# Engineering a nanobody against a bacterial helix-hairpin-helix protein

The target is a helix-hairpin-helix domain-containing protein from bacteria.

Target sequence: MEEASGSEALVETRSGQAESEVANSSPRASSRRTSSRPPSRPVDLNVASSRQLQRLPGVGPAIAQRIVEGRPYAREEDLLRVRGIGPATLERLRPWVVVAH

Starting nanobody, numbered sequentially along the chain: QVQLVESGGGLVQAGGSLRLSCAASRRTSSIVYMAWFRQAPGKEREFVAKIHMGGDYTTYGDSVKGRFTISRDNAEYLVYLQMDSLKPEDTAVYYCAAYELEGGSPSYPFYLYWGQGTQVTVSS

Folding the sequences together gives this model.
């Protein structure tokens, strides 16, 4: 049942139904604080999963998705084209992101 | 497995300069970046600079931009940190780090390998 049904549908509707109604109050502050901490290991902007990207400071689910959609990156500064990443956020990300190409 | 050896630390007056060096004990193409971090007593380790070993891209922490320059020797996994216009708040243990691809694949996270550190003390 839950395997191939375009998944994201269910996982995304994970937010869609029960979570949506219940999460009108939003399950949020804690998750964001946790997911905004830097990872213990740097990630490659061109191959890291959305989950890995979300461990970066200032990068939540929406920004992580936009990072994936904006691939490929030739240099770290290219992240500035991602909506939600400004110069201050880029500076916080530099120690924890690389472009290994 | 990679051993990093820092050198060049010491005592210097404010306004002065120092140059740190870091050498990797073995050369491997899976080291993609090398970097400097620093840690003052009671503070978290702070990113200073990193350099891409293949393309020479450089990145600096905000507190050192314009004063510090990272560079590398083309022939070796050897990097330098030129520190100019030093201030007392630059006093810290400076650590060299290497960013190595696990298994040589970008799909994996990088490992950071750390040197033992070299003390820099800037007197006012």
């Amino acid at each position: 049942m839950e395997e191939a049904s375009g998944s994201e549908a269910l996982v995304e509707t994970r937010s869609g139904q029960a979570e949506s109604e219940v999460a009108n109050s939003s399950p949020r502050a804690s998750s964001r604080r946790t997911s905004s901490r830097p990872p213990s290991r740097p990630v490659d902007l061109n191959v890291a999963s959305s989950r890995q990207l979300q461990r970066l400071p200032g990068v939540g689910p929406a920004i992580a998705q936009r990072i994936v959609e904006g691939r490929p990156y030739a240099r770290e500064e290219d992240l500035l084209r991602v909506r939600g990443i400004g110069p201050a956020t880029l500076e916080r990300l530099r120690p924890w992101v690389v472009v290994a190409h | 497995q990679v051993q990093l050896v820092e050198s060049g630390g010491g005592l210097v007056q404010a306004g002065g300069s120092l140059r740190l060096s870091c050498a990797a004990s073995r050369r491997t193409s899976s080291i993609v970046y090398m970097a400097w971090f620093r840690q003052a007593p009671g503070k978290e380790r702070e990113f200073v600079a990193k350099i891409h070993m293949g393309g020479d891209y450089t990145t600096y922490g905000d507190s050192v931009k314009g004063r510090f320059t990272i560079s590398r020797d083309n022939a070796e996994y050897l990097v330098y940190l030129q520190m100019d216009s030093l201030k007392p708040e630059d006093t810290a243990v400076y650590y060299c780090a290497a960013y190595e691809l696990e298994g040589g694949s970008p799909s994996y996270p990088f490992y950071l390998y750390w040197g033992q550190g070299t003390q820099v003390t800037v007197s006012s």

All structures and outcomes are computed rather than measured, with each effect obtained by comparing predicted interfaces.

## The CDR2 and CDR3 loops

The starting nanobody is the first template. With G55I/Y108G, it is predicted to bind the target far more avidly. The contacts do not explain the gain: binder position 55 has no lasting partner before or after, and G108 only grazes target Q52. The nanobody also moves, giving up a hydrogen bond from its T59 to target E76 and a contact from its P106 to target V47. Adding or removing glycine may change how the loops sit, but neither mutation can be credited alone. This candidate becomes the template.

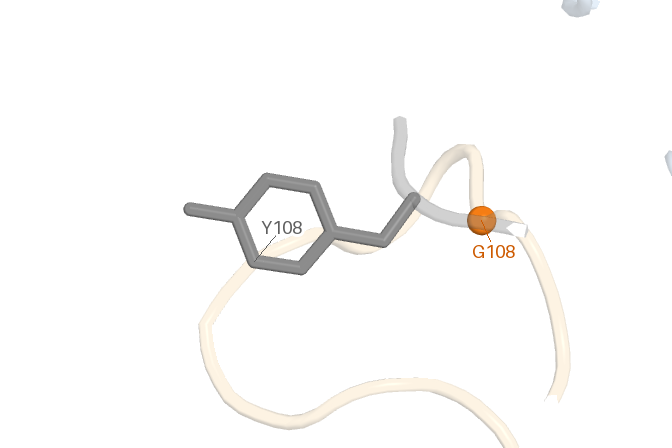
Y108G, with the old binder laid onto the new pose, the old side chain gray and the new residue orange; target residues, blue in close-ups, are too distant to draw. Only one of the repeated predictions is pictured each time, with dashes for its possible hydrogen bonds; the text counts only contacts that most of the models share.

Introduced into this template, Y57I/F110Y is a large predicted setback for binding. The binder's Y57 rests against target R75 and hydrogen bonds to the backbone of target E76, whereas I57 finds no stable partner. In a shifted complex, binder Y110 retains the contacts with target P42 and V98 but loses V43. Position 57 gives up more and may be the main cause. The template is unchanged.

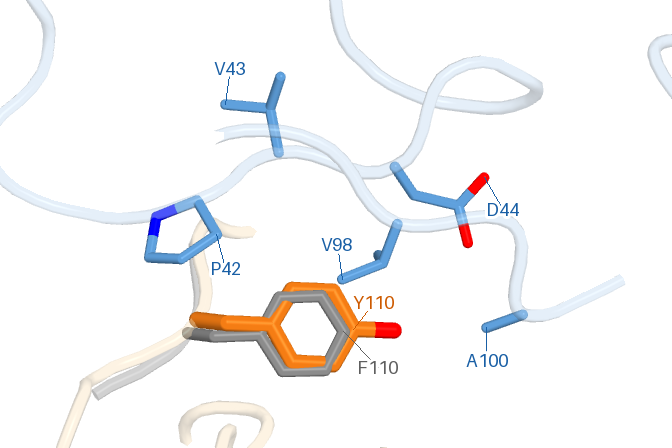
F110Y near target P42, V43, D44, V98 and A100, with the old binder laid onto the new pose.

In terms of predicted binding, P109E/Y111D is an improvement over the template. Previously, binder P109 simply lay against target R41 and binder Y111 had no consistent contact. Now E109 forms salt bridges with target R41 and R55 and touches Q52, while D111 also pairs with R41. As the binder resettles, its G108 gains a backbone hydrogen bond with target D44, and its S107 one with target Q52. Acidic side chains plausibly suit this arginine-bearing patch, and both mutations are carried forward.

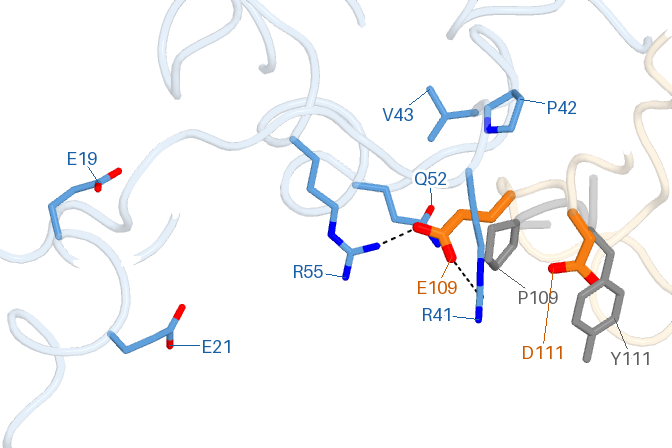
P109E/Y111D among target residues including R41, P42, Q52 and R55.

After T59N/E109H, modelled binding deteriorates. Binder H109 hydrogen bonds to target Q52, but the largely neutral histidine loses the salt bridges to target R41 and R55. Binder N59 exchanges a contact with target E76 for hydrogen bonds to E77 and R94. New hydrogen bonds thus do not guarantee a gain. Either mutation could be responsible, and neither is kept.

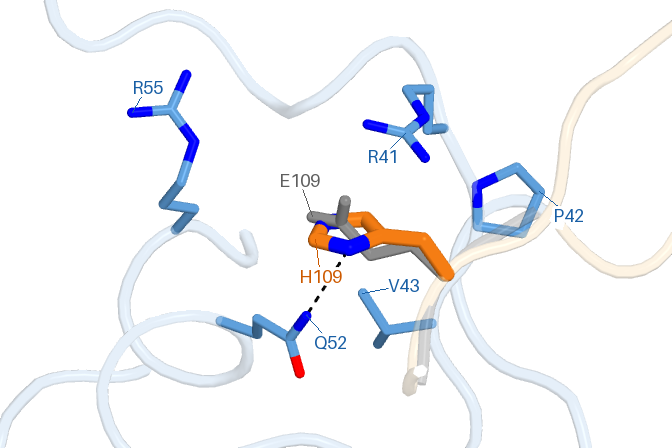
E109H beside target R41, P42, V43, Q52 and R55.

With I55G/S107D, the nanobody is expected to rank alongside the template as a binder. Its I55, which by now leans on target H101, loses that contact on becoming glycine. Its D107 skims target V47, A48 and Q52 without the backbone hydrogen bond that S107 makes to Q52. A shift brings binder F110 against target V43, perhaps offsetting these losses. The template stays.

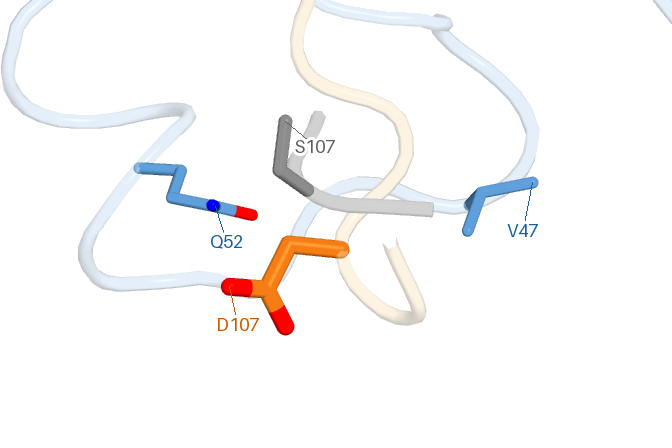
S107D beside target V47 and Q52.

The candidate with Y57E/F110V is predicted to bind less avidly than the template. Binder E57 gains a salt bridge to target R75 but gives up the tyrosine's packing there and its hydrogen bond to target E76. Binder V110 still reaches target P42 and V98, although valine probably covers this nonpolar surface less fully than phenylalanine. Both mutations are discarded.

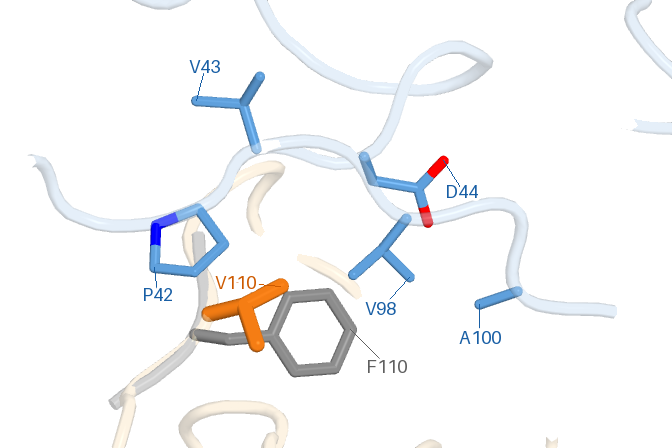
F110V beside target P42, V43, D44, V98 and A100.

Introduced into the template, Y57W/D111G is a neutral change for computed binding. The binder adjusts its position, and its W57 meets target H101 in place of R75 and E76, while its T59 picks up a hydrogen bond to E76. Binder G111 loses the salt bridge to target R41, which appears dispensable in this combination. The candidate is not adopted.

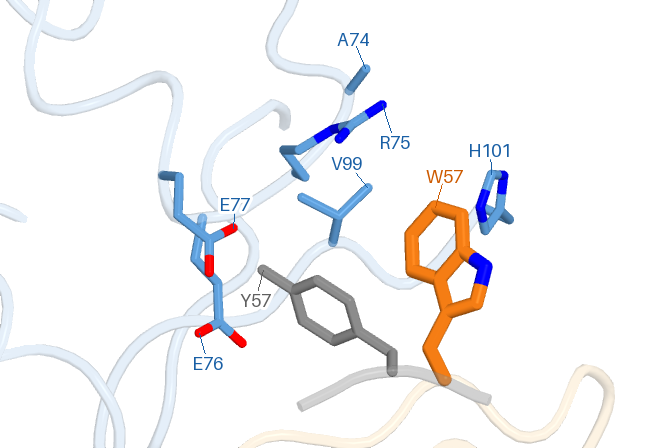
Y57W among target residues including R75, E76, E77 and H101.

For predicted binding, D111E is neither a gain nor a loss relative to the template. Either acid forms a salt bridge with target R41, whose long, flexible side chain can probably accommodate the extra methylene group of glutamate. The template keeps D111.

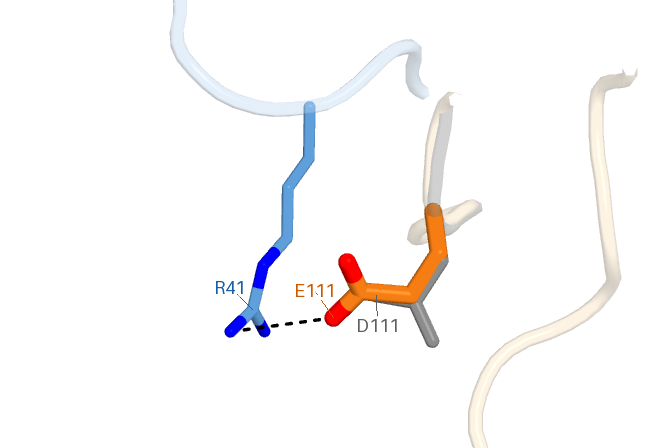
D111E beside target R41, with the old binder laid onto the new pose.

## The surface around target P42 and V98

Following G108D/F110Y, binding is predicted to weaken. Both binder positions keep their backbone hydrogen bonds, to target D44 and P42 respectively, and D108 adds a contact with target V47. However, the binder's S107 loses its hydrogen bond to target Q52, and its E102 no longer lies against target R41. Aspartate may restrict the loop or sit poorly near the acidic D44, although its effect is not isolated. Neither mutation is retained.

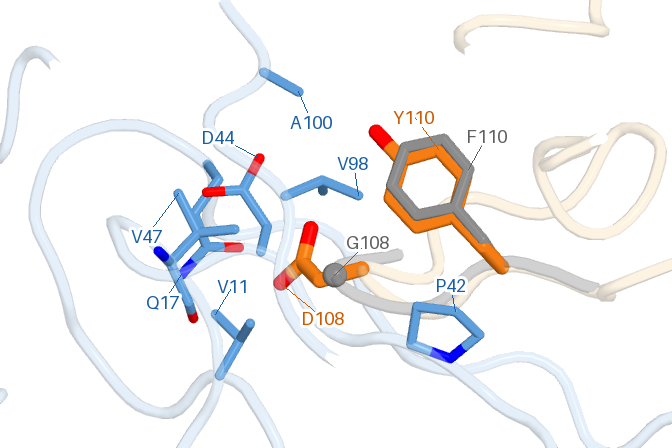
G108D/F110Y near target P42, D44, V47 and V98, with the old binder laid onto the new pose.

With H52L/F110E, the nanobody is expected to rank far below the template. Its F110 normally covers target P42 and V98 and makes a backbone hydrogen bond with P42. E110 holds none of these contacts, and the nanobody docks differently. Its position 52, formerly just brushing target V99 and A100, now places leucine on P42 and V98. This suggests that the patch prefers a hydrophobic partner to a charged one. The candidate is dropped.

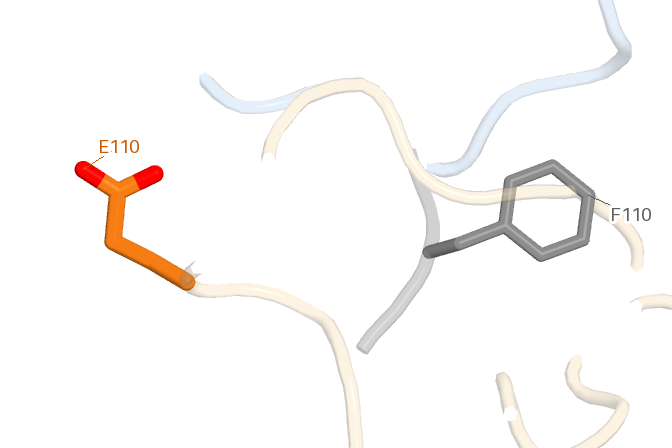
F110E, with the old binder laid onto the new pose and no target residue near enough to draw.

The nanobody with K50M is predicted to bind far less avidly than the template. Its K50 forms a salt bridge with target E76, donates hydrogen bonds to the backbone of target R94 and V97, and lies along target V98. Methionine is similar in size but lacks the ammonium group, and the variant cannot be placed reliably on the target. Because this mutation stands alone, it points to the lysine's charged tip as an anchor. K50 stays.

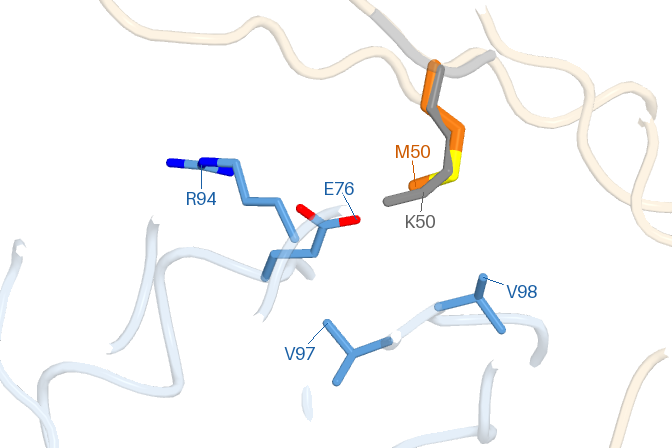
K50M near target E76, R94, V97 and V98, with the variant laid onto the template's pose.

Introducing L112K is a large setback for modelled binding. Binder L112 nestles against target P42 and W96, whereas K112 retains only P42. Farther away, binder D62 loses a backbone hydrogen bond to target E91. The likely cost lies in replacing a hydrophobic contact with a charge beside two largely nonpolar rings. The template keeps its leucine.

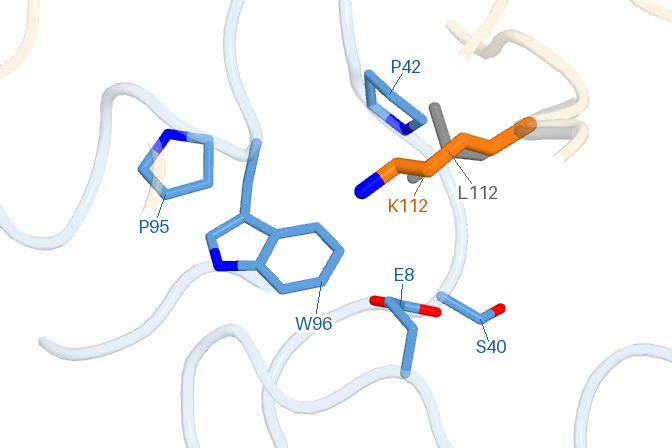
L112K near target P42, P95 and W96, with the old binder laid onto the new pose.

In terms of predicted binding, F110W/L112Y is a long step backward. The template's F110 and L112 share target P42 and extend to target V98 and W96, respectively. Enlarging both may overcrowd this surface, but no dependable complex emerges in which to check that idea. The pair is set aside.

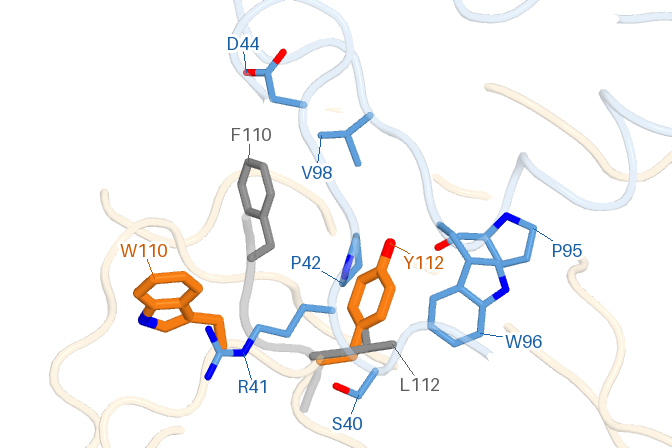
F110W/L112Y near target P42, W96 and V98, with the variant laid onto the template's pose.

## The interface edges and the neighboring core

After E109K, computed binding remains comparable. Binder K109 still touches target Q52, but it loses the salt bridges to target R41 and R55 and brings a positive charge close to R41. The contacts would suggest a penalty and do not explain its absence. These salt bridges may therefore contribute little on their own, which cautions against blaming their loss for the T59N/E109H result. The template retains E109.

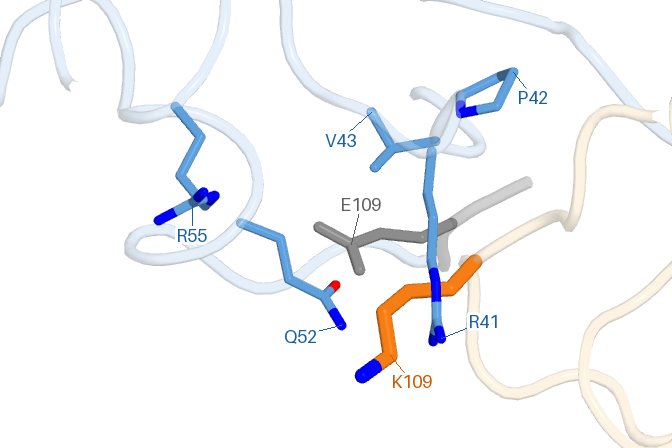
E109K beside target R41, P42, V43, Q52 and R55.

With I55G/F110Y, the nanobody is predicted to rank level with the template. Its G55 lets go of target H101. In the shifted complex, its Y110 preserves the contacts with target P42 and V98 and adds packing and a hydrogen bond to target D44. Tyrosine can thus be tolerated here, which casts suspicion on Y57I and G108D in the earlier F110Y candidates. The template is unchanged.

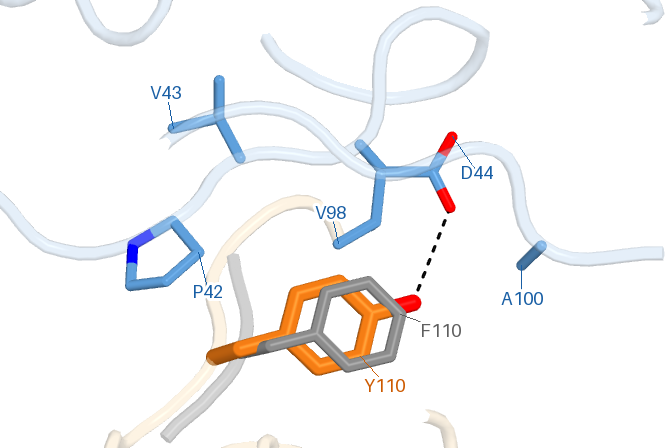
F110Y beside target P42, V43, D44, V98 and A100.

The candidate with Y99D/G108L is expected to bind far less avidly than the template. Binder Y99 lays its ring against target P42 and V98 and hydrogen bonds to the backbone of target P95, while binder G108 pairs its backbone with that of target D44. Aspartate would bring charge to a nonpolar patch, and leucine might hinder the loop. Both readings are tentative because the variant has no trustworthy docked structure, and it is discarded.

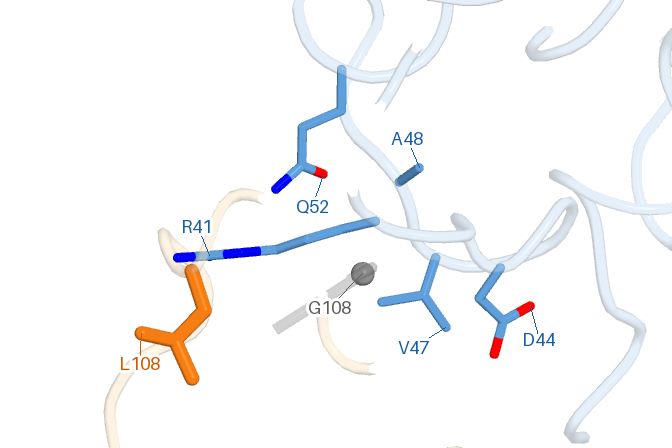
G108L near target D44, V47, A48 and Q52, with the variant laid onto the template's pose.

Introduced alone, I55N is a predicted improvement for binding. Binder N55 makes only glancing contact with target H101, where isoleucine sat firmly, but nearby binder H52 now settles against target A100. Asparagine is polar and common in turns, so it may favor a CDR2 shape that seats H52 better. This candidate becomes the template.

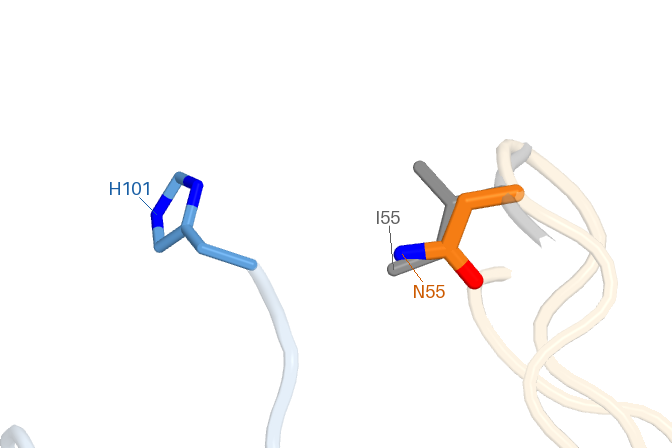
I55N beside target H101, with the old binder laid onto the new pose.

For modelled binding, F110V/L112Y is a step backward from the new template. Binder F110 here spans target P42, D44, V98 and A100, whereas the smaller V110 reaches only P42 and V98. Binder Y112 keeps the leucine's partners, target P42 and W96. Hydrogen bonds rearrange elsewhere, and binder H52 loses its hold on target A100. Reduced coverage fits both candidates containing F110V, although neither isolates it. The template stands.

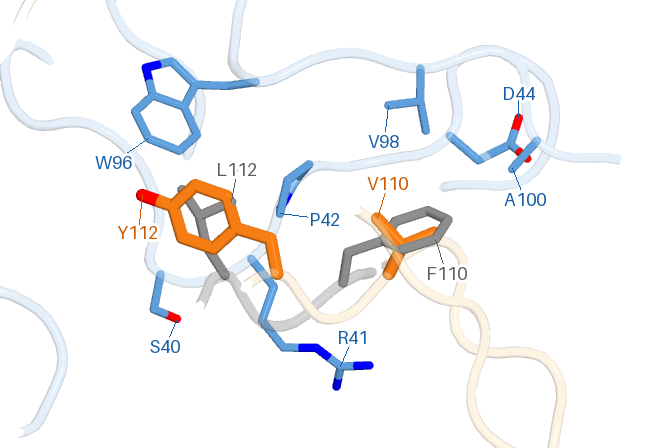
F110V/L112Y among target residues including P42, D44, W96, V98 and A100.

After H52M/Y99L, predicted binding deteriorates sharply. The template's H52 and Y99 each combine ring packing with a hydrogen bond to the target backbone, at A100 and P95 respectively. Methionine and leucine offer nonpolar surface but cannot donate those side-chain bonds. That is a plausible cause, though the variant's placement is too uncertain to confirm it. Neither mutation is kept.

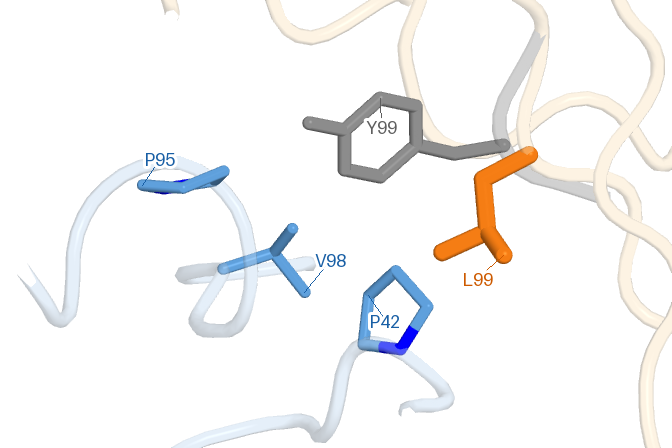
Y99L near target P42, P95 and V98, with the variant laid onto the template's pose.

## The whole interface

The best design carries G55N/Y108G/P109E/Y111D relative to the start. Its interface is modelled with confidence, and it is predicted to bind far better than the starting nanobody.

Final sequence: QVQLVESGGGLVQAGGSLRLSCAASRRTSSIVYMAWFRQAPGKEREFVAKIHMGNDYTTYGDSVKGRFTISRDNAEYLVYLQMDSLKPEDTAVYYCAAYELEGGSPSGEFDLYWGQGTQVTVSS

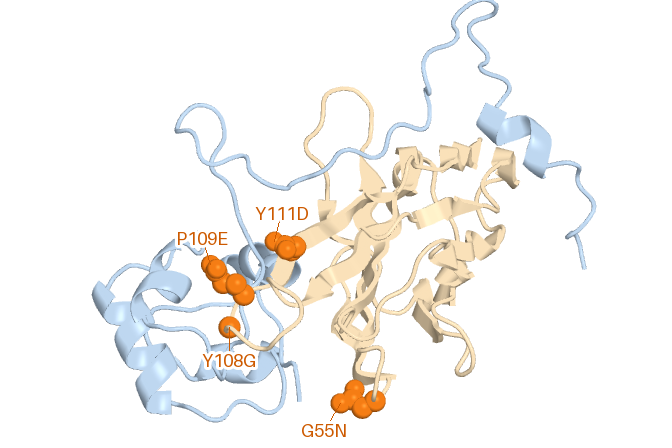
The whole final complex, with the target pale blue, the binder pale orange and the side chains that differ from the start as orange spheres.

The predictions favor a binder that covers target P42, W96 and V98 with well-fitted aromatic and hydrophobic side chains: tyrosine at 99, phenylalanine or possibly tyrosine at 110, and leucine at 112. Beside this core, they favor lysine at binder position 50 to engage target E76 and the nearby backbone, with support from binder H52 and Y57. The binder's V32, Y33, F37 and F47 also line the interface, but no candidate tests them.

At the edges, the predictions prefer asparagine to isoleucine at binder position 55. Glycine at 108 and acids at 109 and 111, near target R41, each belong to a successful pair of mutations, though neither acid appears essential alone. The changes to avoid are removing the charge of binder K50, placing charge in the hydrophobic core, enlarging positions 110 and 112 together, and probably replacing the rings at 57, 99 or 110 with smaller side chains.